# Antibody side chains at the surface of a polyketide synthase carrier domain

The target was the carrier domain of probable polyketide synthase 17 from Dictyostelium discoideum.

Target sequence: GDSGSTQAKVISTISELLSIHPSKLNLDTRLKDYGIDSLLTVQLKNWIDKEFTKNLFTHLQLSSSSINSIIQRISSKS

Starting antibody Fv, numbered sequentially along each chain: VH: QVQLVQSGAEVKKPGSSVKVSCKASGYTFTYSYISWVRQAPGQGLEYLGIIIPLSGTTNYNEKFKGRVTITADKSTSTAYMELSSLRSEDTAVYYCARLPTSSLYRPPEDPVWGQGTMVTVSS VL: DVVMTQSPLSLPVTLGQPASISCRSSQSLDDGYGYDMLYWFQQRPGQSPRRLIYKASNRDSGVPDRFSGSGSGTDFTLKISRVEAEDVGVYYCMQNLNLQQTFGQGTKLEIK

The predicted pose of the binder on its target:
Amino acid sequence: GDSGSTQAKVISTISELLSIHPSKLNLDTRLKDYGIDSLLTVQLKNWIDKEFTKNLFTHLQLSSSSINSIIQRISSKS
Amino acid sequence: QVQLVQSGAEVKKPGSSVKVSCKASGYTFTYSYISWVRQAPGQGLEYLGIIIPLSGTTNYNEKFKGRVTITADKSTSTAYMELSSLRSEDTAVYYCARLPTSSLYRPPEDPVWGQGTMVTVSS
Amino acid sequence: DVVMTQSPLSLPVTLGQPASISCRSSQSLDDGYGYDMLYWFQQRPGQSPRRLIYKASNRDSGVPDRFSGSGSGTDFTLKISRVEAEDVGVYYCMQNLNLQQTFGQGTKLEIK
């Protein structure tokens, strides 16, 4: 299926938005525990809405999610 | 080197439109906002609008009441600002800027301003 | 739109003396994530604006420690502990809340 492609897209985008090399991302750390703010959260939500499914996450849900849980939720809706 | 290179100066008549381009290089275009700001002679900085190139989402200053349109072309790493129904008070230097105000690692990356585009509106 | 109001608009200062610039927003700049989305810029004559302070109180790299920012919510202050000749220019506060980047009117700092 497309879960590997979804995983690669999400990790790459979050890596670039956070300016963290993919090999240094902890996929189970919540985005809020990286110190994400409202502007980075808006940017990520807008990307998910355009690339995958609109309004899959609220801003609060997204900041409280880990990268793995984001991937799982995106994948379960496709 | 991070750069924003704008299109050249324009002289316009009242009632016409101007479209200013802003080509980005030296960073990943889709991972920063692009802001448009103008400065009339001897005046302060005035926000026009902002775009998230990743999604095309925009926010505009309500003062311009639908006269401003901001777009981005990801394939050419270029943002555009179009201001319509020009008036003499629109005479200003127009800047695009990358103004990172958000980062997990402090401080945010340094701001980058385009060189400015002088738009003169005269009758 | 969030309206940013600076005072004073003109600030003549004697070399070596302190300076203080106030910035007030029409609504709270707390982003709900623990940050006040308030920024201070310096524009020297003929130059592009340079960021001095990010998120209300954090000094940018390379900015002298005589510059400091404080405040929260709707009321913010930029202080220069001892003004030097190179500090001449126009100072702007800017808010960056809700995908919007609006500026105060500017405060022109001059050496008298």

Every structure here, and every gain, loss or lack of change, was estimated by computation rather than measured.

## Light-chain loops around target Asp37

The first trial made the light-chain swap K55H in CDR-L2, where Lys55 formed a salt bridge with target Asp37. It was expected to reduce affinity greatly. No reliable bound structure emerged, but a shorter, mostly neutral histidine probably could not maintain the charge pair.

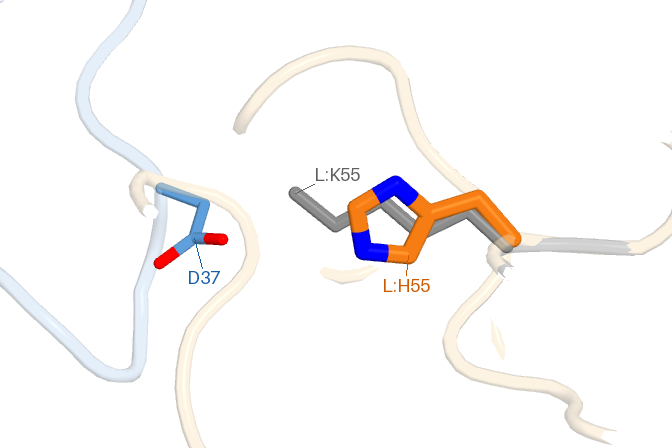
Light-chain K55H is overlaid on the earlier pose beside target Asp37, with the old side chain gray, the new one orange and the target blue. These views use one predicted model apiece and draw its polar contacts as dashes; the text counts only contacts that most of the models share.

Light-chain Y35P replaced a CDR-L1 tyrosine that hydrogen-bonded to the backbone of target Gly35 and rested against Asp37. The swap was computed to be strongly unfavorable, and the binding position became uncertain. Proline likely forfeited both contacts and may have distorted the loop.

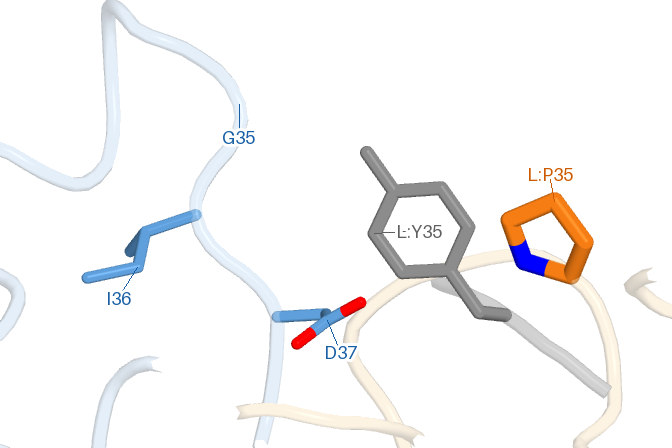
Light-chain Y35P is overlaid on the earlier pose near target Gly35, Ile36 and Asp37.

## Heavy-chain CDR-H1 and CDR-H3

Heavy-chain T28Y changed a CDR-H1 threonine that had no consistent contact with the target. This was expected to reduce affinity sharply. The complex could not be modelled with confidence, and the original contacts offered no explanation.

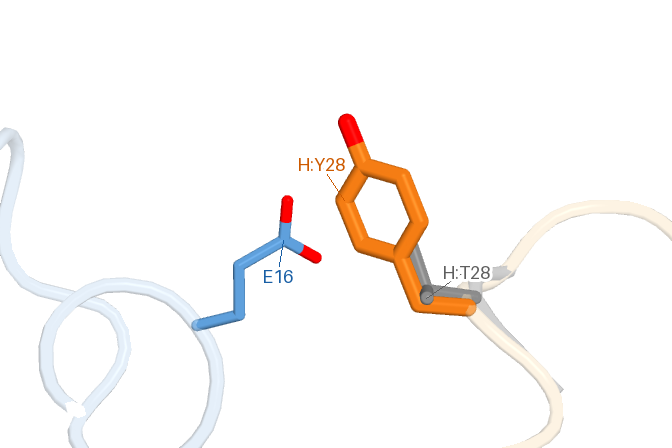
Heavy-chain T28Y is placed on the earlier pose near target Glu16.

In CDR-H3, heavy-chain S102K replaced a serine that hydrogen-bonded to target Asp37. The computed effect was highly unfavorable, so the starting design remained the running best. With no dependable structure, the cause stayed unclear, though lysine may have been poorly placed to pair with the aspartate despite its opposite charge.

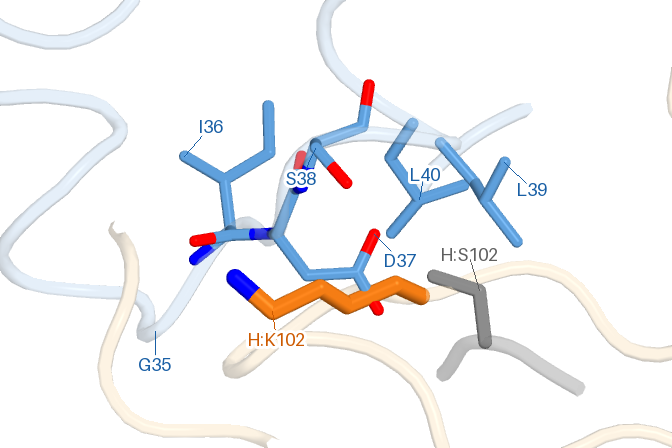
Heavy-chain S102K is placed on the earlier pose alongside target Gly35 through Leu40.

Next door, heavy-chain T101N replaced a threonine that only grazed target Asp37 and Leu39. The swap was expected to enhance affinity greatly, and this variant became the running best. Asn101 settled against target Leu40. Elsewhere in the heavy chain, Tyr31 reached target Thr13, Ser103 hydrogen-bonded to the backbone of target Leu18, and Arg106 hydrogen-bonded to target Ser19. Exchanging a branched side chain for a longer amide may have let the whole loop seat better.

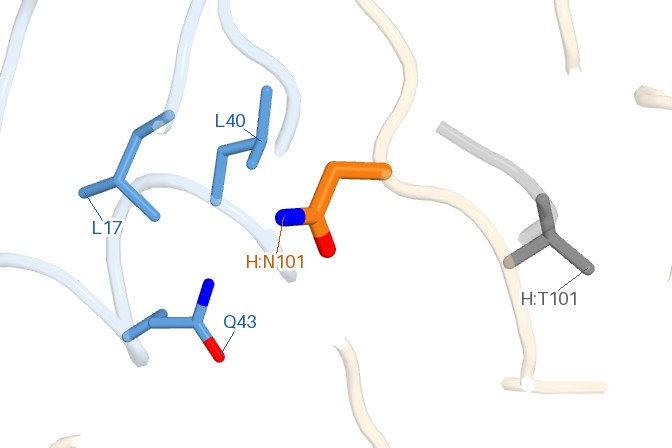
Heavy-chain T101N is shown with target Leu17, Leu40 and Gln43, with the old binder laid onto the new pose.

## Around the target's loops

Light-chain Y33F removed the hydroxyl from a CDR-L1 tyrosine lying against target Asp37, Ser38, Thr41 and Ser63. It was computed to be unfavorable. Phenylalanine kept those neighbors and added target Ile36 and His59, so lost packing did not explain the result. The hydroxyl may have suited this largely polar patch.

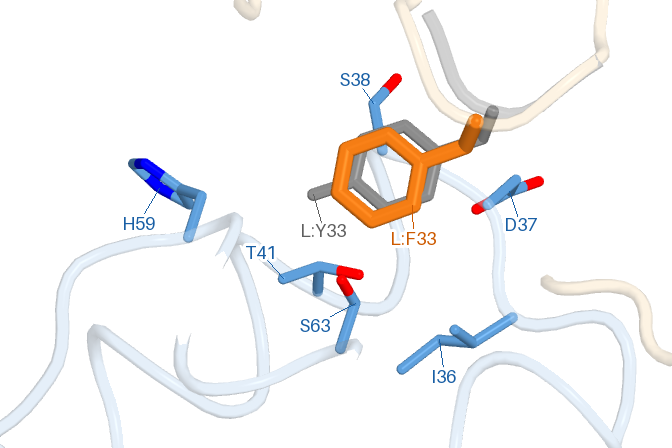
Light-chain Y33F is shown among target Ile36, Asp37, Ser38, Thr41, His59 and Ser63.

Heavy-chain L104K changed a CDR-H3 leucine that touched target Tyr34 and Gly35 and shared a backbone-to-backbone hydrogen bond with Tyr34. The swap was expected to reduce affinity. Lysine kept the packing but bonded to the backbone of target Asp33 instead, perhaps reflecting a less suitable loop position.

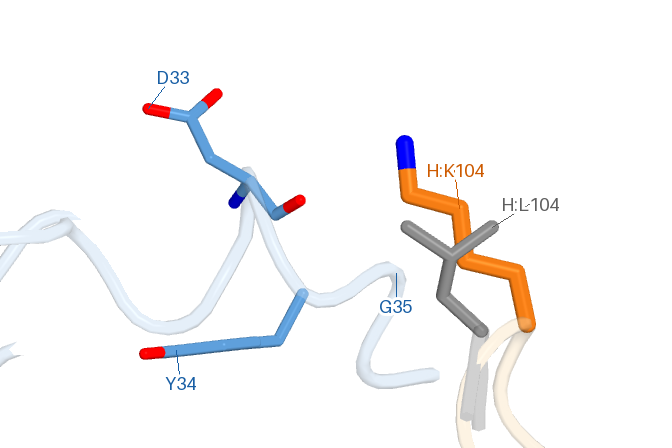
Heavy-chain L104K is shown with target Asp33, Tyr34 and Gly35.

The next trial combined heavy-chain S102G and Y105F. In the running best, Ser102 lightly brushed target Gly35, Asp37 and Leu40, while Tyr105 leaned on target Ile20 and Tyr34. Together the swaps were computed to be unfavorable. Phe105 kept both partners, but Gly102 brushed only Leu40, and heavy-chain Asn101 lost its packing there. Heavy-chain Arg106 shifted its hydrogen bond to the backbone of target Ser19, and light-chain Tyr33 gained target Ile36. Glycine may have loosened the loop, although neither swap was tested alone.

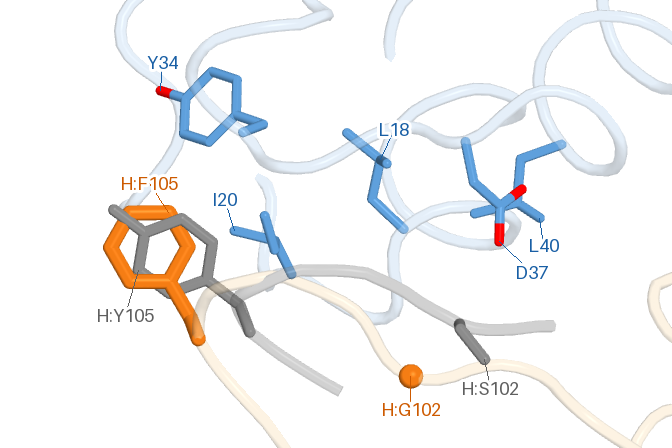
Heavy-chain S102G and Y105F are shown with target Leu18, Ile20, Tyr34, Asp37 and Leu40.

Heavy-chain T28S and R106L also came together. Thr28 scarcely reached target Glu16, whereas Arg106 lay against target Ser19 and hydrogen-bonded to it. The pair was expected to reduce affinity substantially and gave no trustworthy pose. Leucine's inability to form a side-chain hydrogen bond was a plausible cause, but T28S could also have contributed.

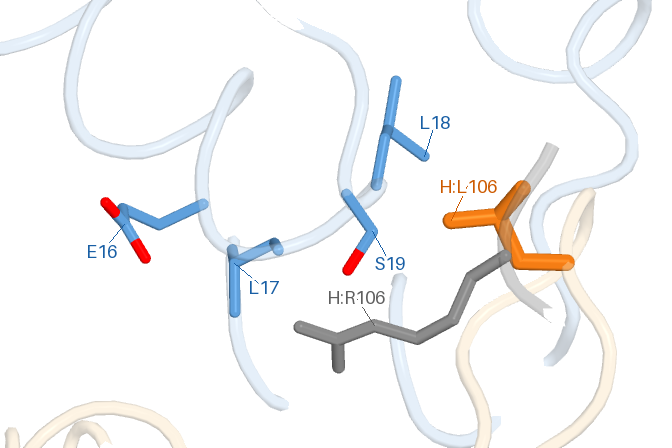
Heavy-chain R106L is overlaid on the earlier pose near target Glu16 through Ser19.

## CDR-H2 and CDR-H3

Heavy-chain I52A was paired with heavy-chain L104K. Ile52, in CDR-H2, rested on target Gln43, and Leu104 still met target Tyr34 and Gly35. Computed to be strongly favorable, both swaps joined T101N in the running best.

Ala52 still touched Gln43, and Lys104 kept the backbone bond to Tyr34 without the earlier packing. Light-chain Met37 and Leu99 gained contacts with target Asp37 and Leu39, respectively, while heavy-chain Thr57 lost a hydrogen bond to target Asn46. Because L104K alone had been unfavorable in the same design, I52A made the difference, at least with lysine present. The smaller side chain may have let the two surfaces fit together better.

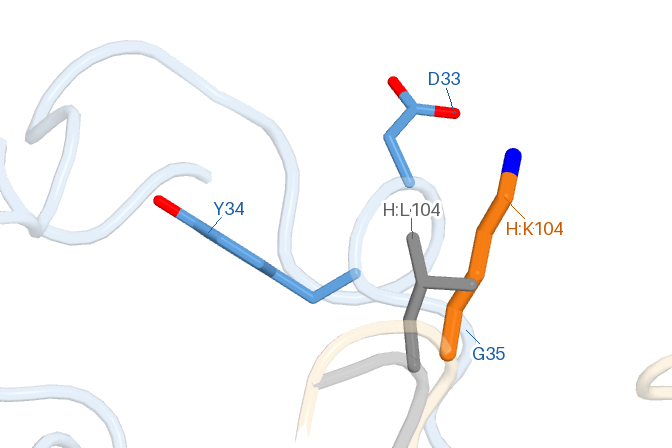
Heavy-chain L104K, one of the paired swaps, is shown beside target Asp33, Tyr34 and Gly35.

Heavy-chain G56D put an acidic side chain on a CDR-H2 position with no stable target contact. It was computed to be roughly neutral and was not kept. Asp56 only skimmed target Lys50, probably too loosely for the opposite charges to help.

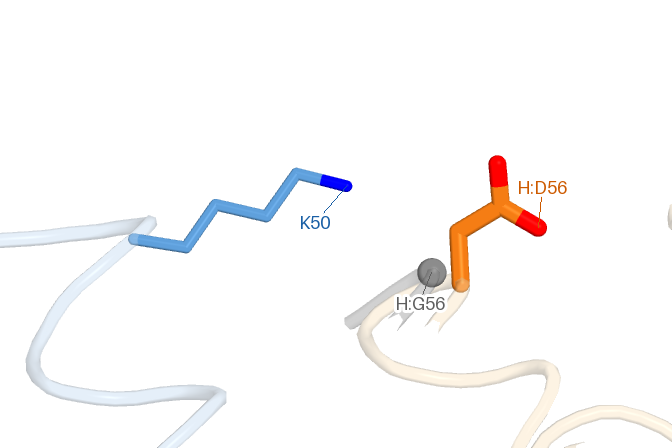
Heavy-chain G56D is shown near target Lys50.

## Along the target from Gly35 to Gln43

Light-chain Y33A removed the ring that now covered target Ile36, Asp37, Ser38, Thr41 and Ser63. This was expected to reduce affinity severely, and no convincing complex was obtained. Alanine presumably could not span the patch, which fitted the milder penalty seen when phenylalanine preserved the ring.

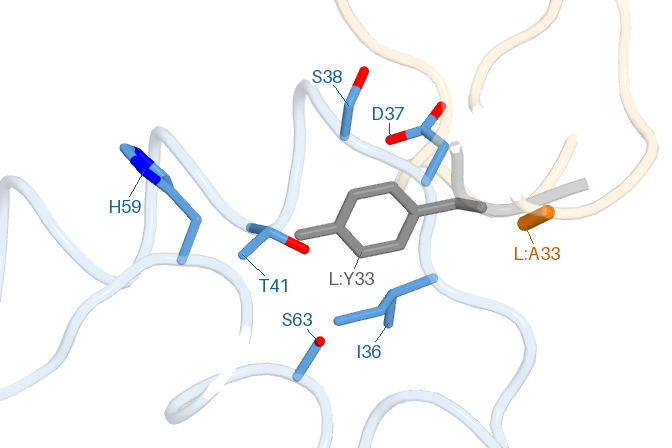
Light-chain Y33A is placed on the earlier pose among target Ile36, Asp37, Ser38, Thr41, His59 and Ser63.

Heavy-chain S102Y replaced a serine that made only glancing contact with target Gly35, Ile36, Asp37 and Leu40. The swap was expected to enhance affinity and entered the running best. Tyr102 lay against Asp37, which light-chain Met37 no longer did. In the heavy chain, Tyr33 gained a hydrogen bond to the backbone of target Gln43, Ser103 met target Ile36, and Lys104 added a backbone bond to target Gly35. A broad, rigid ring may have supported the loop better than serine, glycine or lysine, although the last two were tried in earlier designs.

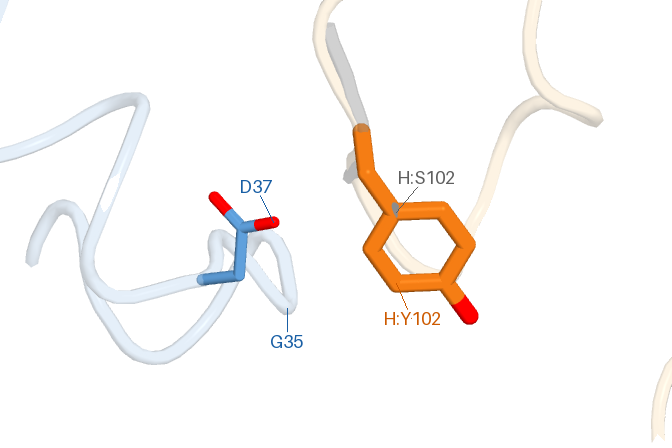
Heavy-chain S102Y is shown with target Gly35 and Asp37.

In CDR-H1, heavy-chain S32H changed a serine in marginal contact with target Gln43. Predicted affinity stayed about the same, and the running best was retained. Histidine likewise only grazed Gln43, which probably explained the lack of effect, though light-chain Tyr33 lost its contact with target Ile36.

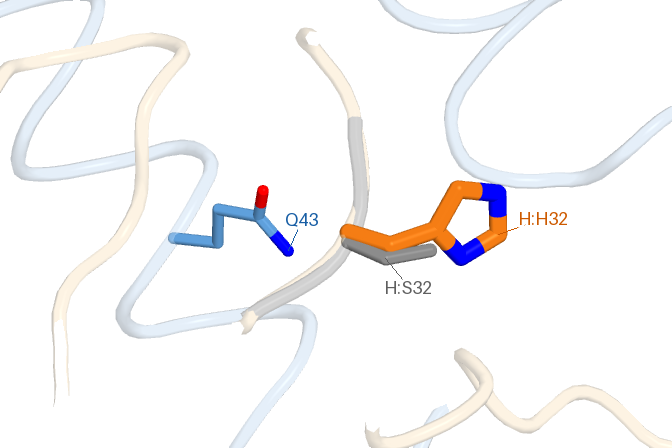
Heavy-chain S32H is shown beside target Gln43.

Heavy-chain N101I and K104H were tried together. By now Asn101 hydrogen-bonded to target Gln43 and the backbone of Leu17 while touching Leu40, and Lys104 made backbone bonds with target Tyr34 and Gly35. The combination was computed to be strongly unfavorable and left the binding mode unresolved. Isoleucine could not have supplied the amide's hydrogen bonds, a likely cost, but the two swaps' effects could not be separated.

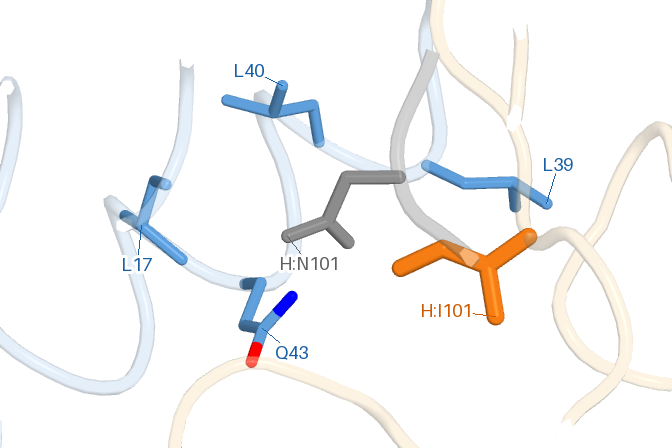
Heavy-chain N101I is overlaid on the earlier pose with target Leu17, Leu39, Leu40 and Gln43.

## The whole interface

The best design overall carried heavy-chain I52A, T101N, S102Y and L104K. Together these were expected to enhance affinity greatly over the start, and the interface was predicted with confidence.

Its sequence: VH: QVQLVQSGAEVKKPGSSVKVSCKASGYTFTYSYISWVRQAPGQGLEYLGIIAPLSGTTNYNEKFKGRVTITADKSTSTAYMELSSLRSEDTAVYYCARLPNYSKYRPPEDPVWGQGTMVTVSS VL: DVVMTQSPLSLPVTLGQPASISCRSSQSLDDGYGYDMLYWFQQRPGQSPRRLIYKASNRDSGVPDRFSGSGSGTDFTLKISRVEAEDVGVYYCMQNLNLQQTFGQGTKLEIK

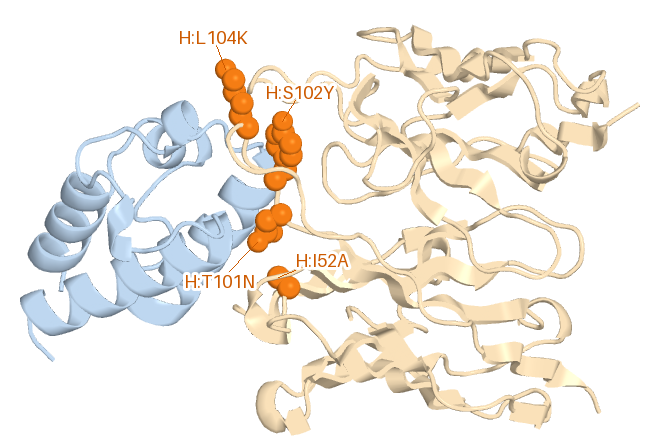
The final complex is shown with the target pale blue, the binder pale orange and the side chains that differ from the start as orange spheres.

Around target Gly35 to Ser38, the predictions favored keeping three light-chain residues: Lys55 for a positive charge against Asp37, Tyr35 for packing and a bond to the target backbone, and Tyr33 with both ring and hydroxyl. In the heavy chain, they favored an amide at 101 bridging target Leu17 and Gln43, and a tyrosine at 102 against Asp37. They also favored a small alanine at 52 together with lysine at 104, whose hydrogen bonds to the target came from its backbone.

Other modelled contacts were never tested by a swap. These included heavy-chain Tyr33 on target Leu39 and Gln43, heavy-chain Leu54 on target Leu17 and Trp47, and light-chain Asp31 on target Ser38.

The predictions argued against trimming the light-chain anchors and, in the heavy chain, against tyrosine at 28, lysine at 102, and lysine at 104 while Ile52 remained. Paired swaps that removed polar groups from heavy-chain 101, 102, 105 or 106 were also disfavored, while the marginal contacts tried at heavy-chain 32 and 56 brought no predicted gain.